The target is the glutathione S-transferase UstS-like C-terminal domain-containing protein from Tulosesus angulatus.

Target sequence: MLIVKYLDQAYPDTPRLIAPGKEMLLATLHALVLANMSAPLYAPIASRIVSAMDEDSATVYLGRVERVIGTSIEEFLSTSGEEDKYWEKAKNGFGVVDSCIRKAALAQWGGRVNEHQPYLAGEELSYADLIVVAPLRWAQKALGENHERWKQIAAWNGGRWGRMCDGMKQYLETHSQQ

Starting minibinder sequence: MSNYKVVRAYELPNGAKILVYETDDPDDPFPPVMVGLKRGDNTLFFAPFADPEDAIKIAEALAKR

Predicted starting complex, target first:
């Protein structure tokens, strides 16, 4: 009874998706993630998605991907090393985002937010987590959890990205991943 | 010159909406599907490269907080 009344009072009728003055911070985080995570992931991940489609489904997406990579998907995914340039850029970009997260966490007293908690804002999920996790889940689903490239991503930066995806499982699944 | 068209809308109990956007711009290097969170006339954010099912589940969890 008392606990229920407290929770009703603590969660107002209008949930706060964006606190006043936070719009610029979230827009900045989105731009950071787009440039440093999403962009370098696009070519290697989109190429795999299109390569796995049947020919009828692939028609529209093939043109988009090949315009970005400047060659056929088959050539891009070969052992030529073109793909490795994107993976190197991705590793460096993920490092930039990790550094920003760590600096923000150090500025908070108790600043080990992601060491014991998977959420950027602490104990609870926030829209910032959606911004960061979206490209991770896209890559994870395209590669598969057992793929060596996913295992590398998940282990980068002290394992941050794997932990973030694991922290989302309670919201994303009705059963365990393999 | 990207034009995003809303193709799915999910209304949350708090009056916000989860919108699934598609683009047909062949010059856009990003994925053709994006997920946004909208409140009133303002689109608050896009989650580029989001799987729409994942984004809907996360947004529903946010709305229940």
């Amino acid at each position: 009874m008392l606990i229920v009344k407290y929770l009703d009072q603590a969660y107002p009728d209008t949930p706060r998706l964006i606190a006043p003055g936070k719009e610029m911070l979230l827009a900045t985080l989105h731009a950071l993630v787009l440039a440093n995570m999403s962009a370098p992931l696009y070519a290697p991940i989109a190429s795999r998605i299109v390569s796995a489609m049947d020919e009828d489904s692939a028609t529209v997406y093939l043109g988009r991907v090949e315009r970005v990579i400047g060659t056929s998907i088959e050539e891009f995914l070969s052992t030529s090393g073109e793909e490795d340039k994107y993976w190197e850029k991705a590793k460096n970009g993920f490092g930039v985002v990790d550094s920003c997260i760590r600096k923000a966490a150090l500025a908070q007293w108790g600043g080990r937010v992601n060491e014991h908690q998977p959420y950027l804002a602490g104990e609870e999920l926030s829209y910032a987590d959606l911004i960061v996790v979206a490209p991770l889940r896209w890559a994870q689903k395209a590669l598969g959890e057992n793929h060596e490239r996913w295992k590398q991503i998940a282990a980068w930066n002290g394992g941050r990205w794997g932990r973030m995806c694991d922290g989302m499982k309670q919201y994303l699944e009705t059963h365990s991943q393999q | 010159m990207s034009n995003y068209k809303v193709v799915r809308a999910y209304e949350l109990p708090n009056g916000a909406k989860i919108l699934v956007y598609e683009t047909d711009d062949p010059d856009d290097p990003f994925p053709p599907v994006m997920v946004g969170l909208k409140r009133g006339d303002n689109t608050l954010f896009f989650a580029p490269f989001a799987d729409p099912e994942d984004a809907i589940k996360i947004a529903e969890a946010l709305a229940k907080r």

Every structure and binding effect described here is a computed prediction; none has been measured.

## Candidate 1

Introduced into the starting design, our first parent, F30M, D54F and A55S produce a loss in predicted binding. In the parent, binder D54 forms salt bridges with target R137 and K141, while binder F30 only grazes the target and A55 makes no steady contact. Phenylalanine cannot pair with those positive charges, which is a plausible cost. However, the candidate has no reliable modelled pose, so its contacts are unknown.

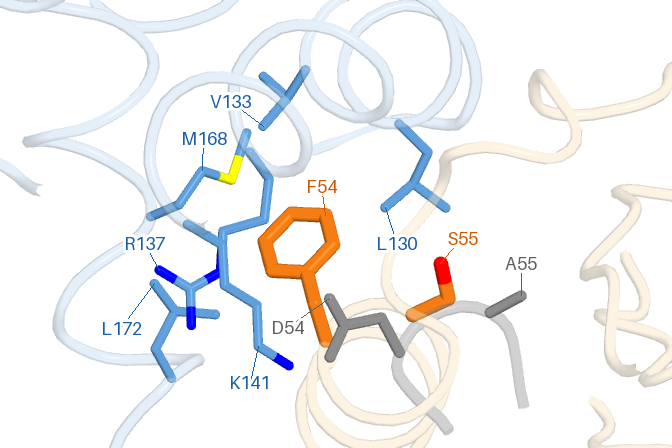
D54F and A55S near target R137, K141 and L172, with old side chains in gray, new ones in orange and target residues in blue. Throughout, dashed lines are the polar contacts of just the one model drawn; the description keeps to bonds found in a majority of the models.

## Candidate 2

P29E, L37F and F46W, applied to the same parent, yield a binder predicted to be looser. Binder P29 and F46 originally make backbone hydrogen bonds to target Y42 and H30, respectively, and binder L37 rests against target Y127. The new complex cannot be placed with confidence. Removing proline may loosen its loop, or the larger rings may crowd the interface.

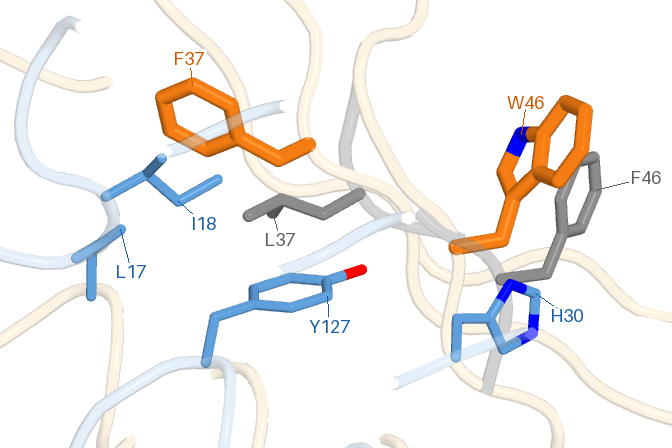
L37F and F46W beside target L17, I18, H30 and Y127.

## Candidate 3

With R39H, F45L and I58V, the binder is expected to be looser than the parent. Binder F45 normally nestles among target I18, L26, A27 and Y127, and I58, on the binder's helix, meets target L130, M168 and L172. Binder R39 just brushes target P15. No dependable pose emerges, but smaller side chains at 45 and 58 could leave both hydrophobic patches underfilled.

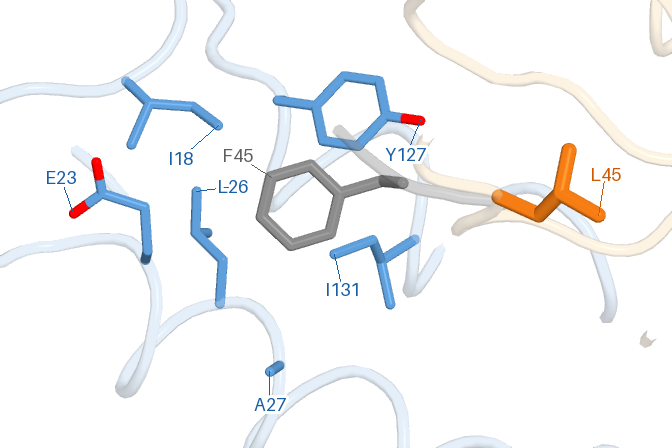
F45L, laid onto the parent's pose, among target I18, L26, A27 and Y127.

## Candidate 4

Together, F30L, L37A and K57R destabilize the modelled complex. Alanine removes most of the strand side chain that lies against target Y127. Arginine keeps the charge of binder K57 but changes the shape presented to target Y171 and L172. Either could matter, as could the loop edit at 30, and the candidate's placement is too uncertain to decide.

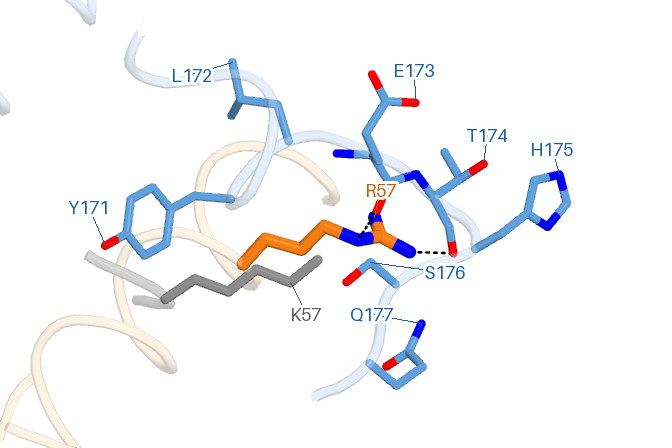
K57R alongside the target segment from Y171 to Q177.

## Candidate 5

Introducing D24L, F30D and K57R lowers predicted binding. Binder D24 has no steady partner in the parent, and binder F30 lightly touches target L34 and Y42, where a charge might be unwelcome. The new contacts are unresolved. Although K57R has now appeared in two losses, it has never been tested alone, so we cannot single it out.

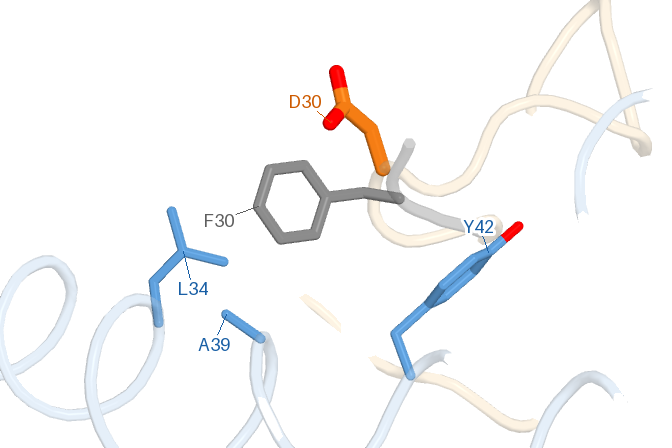
F30D, placed on the parent's pose, near target L34, A39 and Y42.

## Candidate 6

P26K, F46D and L62V yield a binder predicted to be about equivalent to the parent. The pose shifts, and binder position 26 trades a glancing contact with target R64 for one with V60. Binder D46 keeps the backbone hydrogen bond to target H30 and adds contacts with target Y6, showing that a backbone bond can survive a very different side chain.

The shorter binder V62 still meets target L125 and S126 but no longer Y127. Elsewhere, binder D27 gains a backbone hydrogen bond to target R64, while binder A47 loses target L130. Gains and losses may cancel, and the edits are not kept.

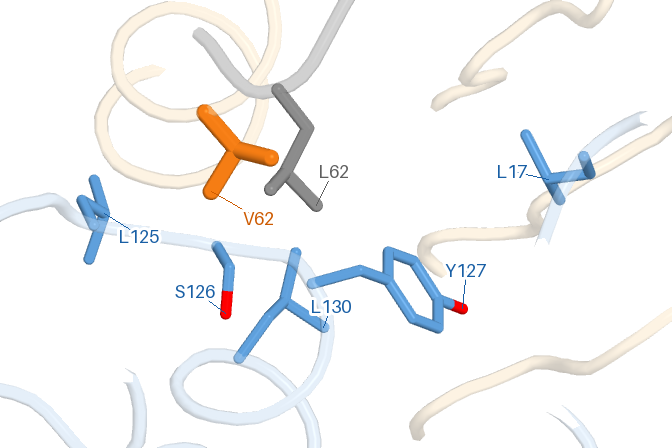
L62V beside target L125, S126 and Y127.

## Candidate 7

Carrying N14Y, F30W and F49Q, the binder is expected to hold less tightly than the parent. Before the edits, binder N14 lies against target P15, and binder F49 skims target A134. With no trustworthy pose, we can only suggest that the larger loop residues at 14 and 30 fit poorly, or that polar glutamine is a poor substitute for the strand's phenylalanine.

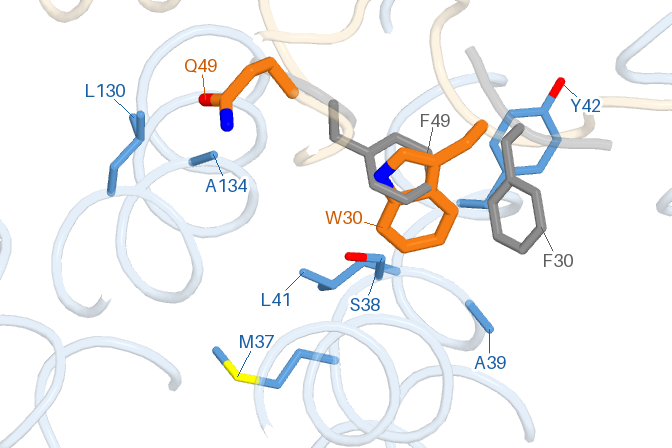
F30W and F49Q, overlaid on the parent's pose, with target Y42, L130 and A134.

## Candidate 8

The predicted effect of L37I, L44Y and D51R is to destabilize the complex. The parent's strand leucines, L37 and L44, contact target Y127 and L17, respectively, and its loop residue D51 forms a salt bridge with target K141. Arginine would put like charges together there. That is a reasonable suspect, though no convincing pose is available to check it.

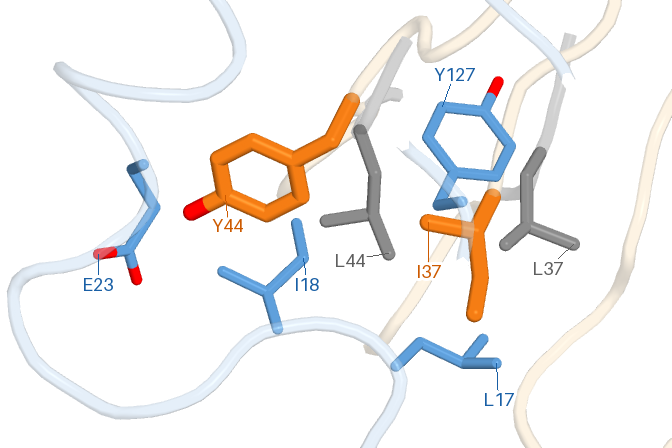
L37I and L44Y, laid onto the parent's pose, near target L17, I18 and Y127.

## Candidate 9

In the parent, P26E, F46E and R65Q produce a drop in computed binding. Binder R65, at the chain's end, has a salt bridge with target E124 and a hydrogen bond to the backbone of target L125. Glutamine can donate a hydrogen bond but cannot form a salt bridge, and the glutamates add negative charge to loops near target R64 and H30. Without a settled pose, the cause stays open.

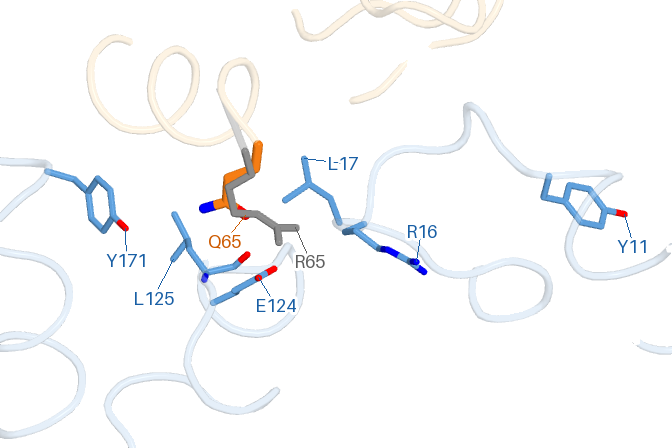
R65Q with target R16, E124 and L125.

## Candidate 10

Applying P29R, A63F and R65F yields a weaker predicted binder. Phenylalanine at binder position 65 can reproduce neither of arginine's polar interactions with target E124 and L125. P29R removes a rigid loop residue beside target Y42, while binder A63 has no steady contact to lose. Lost polar bonds or a floppier loop could be responsible, but the bound arrangement is uncertain.

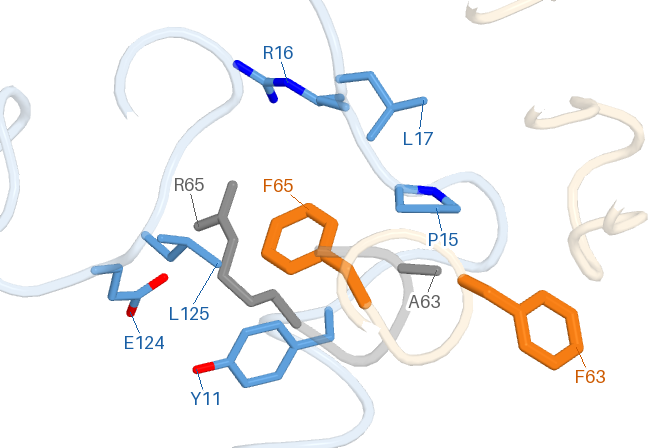
R65F and A63F, set on the parent's pose, near target L17, E124 and L125.

## Candidate 11

With A50V, D54E and R65K, predicted binding is roughly on par with the parent. Both charged positions keep their sign and their partners: binder E54 pairs with target R137 and K141, and binder K65 with target E124. This suggests some freedom in side-chain length.

Binder V50 gains packing against target W138. As the pose shifts, binder F45 reaches target I131 but loses its backbone hydrogen bond to Y127, and binder I58 loses target L130. The starting design remains the parent.

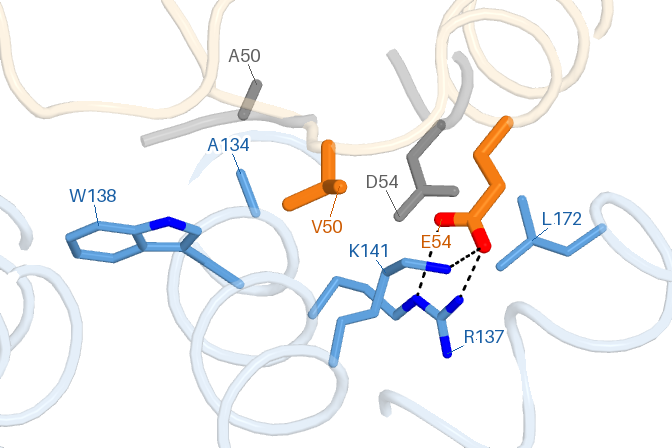
D54E and A50V beside target R137, W138 and K141.

## Candidate 12

Together, R39Q, A47V and R65Q greatly stabilize the modelled complex. Where binder R39 hardly reached target P15, Q39 hydrogen-bonds to that residue's backbone and lies against target R16 and L17. On another strand, binder A47 met only target L130, whereas V47 also reaches Y127 and I131, plausibly filling that hydrophobic surface better. Binder Q65 gives up the salt bridge with target E124 but keeps the bond to the L125 backbone.

The pose shifts too, adding a salt bridge from binder D28 to target R64 and bringing binder F30 and V35 against target Y61 and Y127, respectively. Notice that R65Q also appeared in candidate 9, a loss: a group's outcome is no verdict on each member. All three edits carry forward into the new parent.

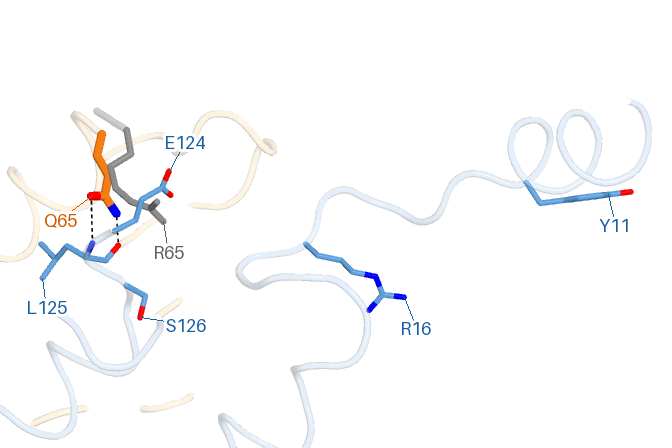
R65Q next to target E124, L125 and S126.

## Candidate 13

Introduced into this new parent, D27H, F30M and P48F produce a gain in predicted binding. Binder D27 only brushed target V60. H27 hydrogen-bonds to target S57, rests against S57, V60 and R64, and makes a backbone hydrogen bond to R64. A ring that can both pack and hydrogen-bond seems suited to this partly polar helix. Binder M30 loses F30's packing against target Y61, and binder F48 only grazes target A134 and P135.

In the shifted pose, binder P29 engages target Y42 and R64, and binder P31 meets target W138. Binder D28 loses its salt bridge, and V47 its contacts with target Y127 and L130. The histidine is a tempting explanation, but it is not isolated. This candidate becomes the parent.

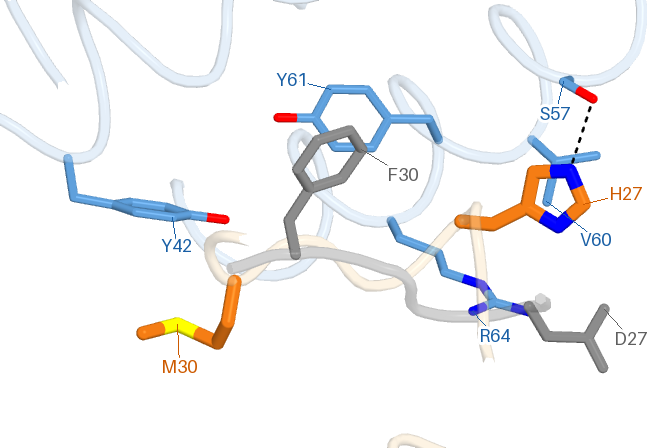
D27H and F30M, with the old binder laid onto the new pose, near target Y42, S57, V60 and R64.

## Candidate 14

A16S, M30D and I58L yield a binder predicted to be far looser. Binder position 16 has no steady contact either way, and position 30 swaps a faint touch on target Y42 for one on R64. Binder L58 keeps isoleucine's partners and adds target Y171.

Elsewhere, binder H27 loses its packing against target S57 and V60, and binder I18 loses target Y127, although binder L44, F45 and V47 gain contacts. Aspartate at 30, also present in candidate 5, may disturb the loop, but the contacts do not readily explain so large a loss. The parent stays.

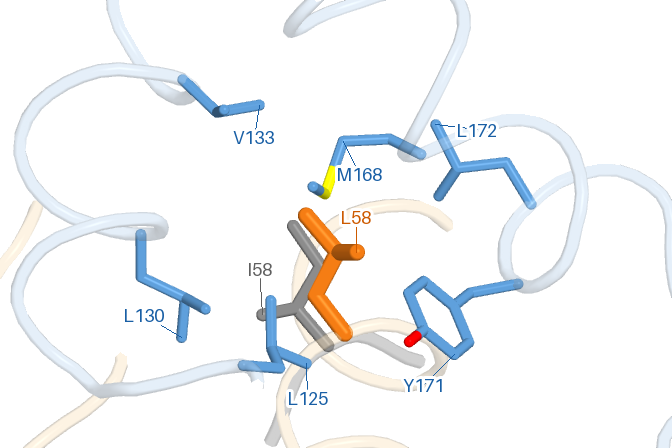
I58L among target L130, M168, Y171 and L172.

## Candidate 15

With P26Y, P29E and L37F, binding is expected to be much weaker than the parent's. Binder P26 scarcely touches the target, but P29 sits against target R64 and V65, and binder L37 both packs and makes a backbone hydrogen bond with target Y127. No credible pose results. P29E and L37F also appeared together in candidate 2, suggesting that at least one is poorly tolerated.

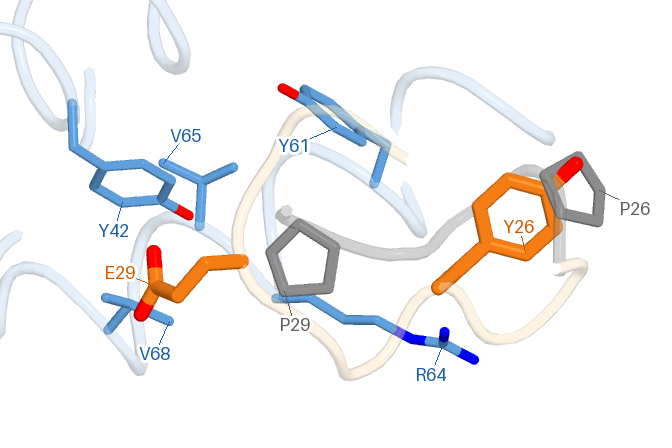
P29E and P26Y, overlaid on the parent's pose, near target Y42, R64 and V65.

## Candidate 16

The computed effect of N14D, F45I and F46D is a less stable complex. Binder D14 loses asparagine's faint contact with target L17 and I18. Binder I45 keeps phenylalanine's packing partners and adds target I131, but loses the backbone hydrogen bond to target Y127. Binder D46 retains its bond to target H30, while binder V47 trades target A134 for L130. Since F46D appeared in a neutral candidate and F45L in a losing one, suspicion falls tentatively on removing the ring at 45. These edits are dropped.

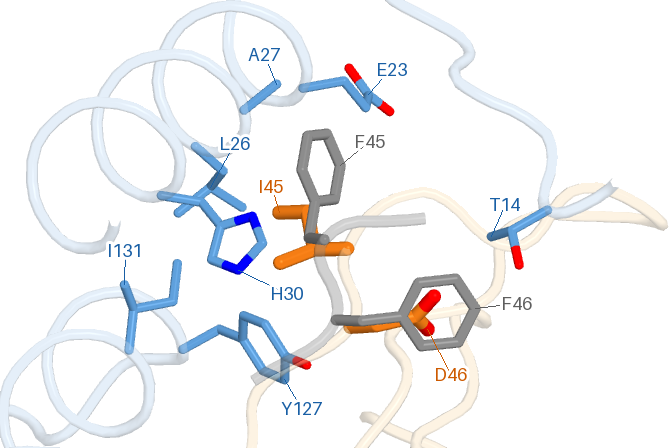
F45I and F46D beside target L26, A27, H30 and Y127.

## What the predictions favor

The best design is candidate 13, predicted to bind far better than the start. It carries D27H, F30M, R39Q, A47V, P48F and R65Q.

Final sequence: MSNYKVVRAYELPNGAKILVYETDDPHDPMPPVMVGLKQGDNTLFFVFFADPEDAIKIAEALAKQ

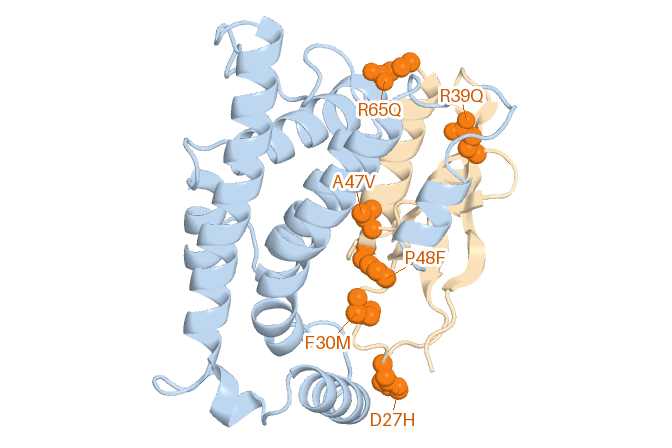
The whole final complex, with the target in pale blue, the binder in pale orange and side chains that differ from the start as orange spheres.

The predictions favor a broad hydrophobic center. Binder I18, V35, L37 and F45 gather around target Y127, with F45 also covering target L26, A27 and H30. Binder V47 and F49 lie along target L130, I131 and A134. From the helix, binder I58 meets target L130, M168 and L172, and binder L62 meets target L125 and S126.

Around that center, they favor acidic residues at binder positions 51 and 54, facing target K141 and R137, and a hydrogen-bond donor at 65 for the target's L125 backbone, where a positive charge appears dispensable. Neutral, polar glutamine at binder position 39 accompanies the largest gain. In the binder's loop, they favor histidine at 27 and proline at 29, against the target helix running through S57 and V65.

The predictions argue against removing the acids at binder positions 51 and 54, replacing P29, L37 or F45, or placing aspartate at 30. Because the edits always come in groups, each of these preferences remains an inference.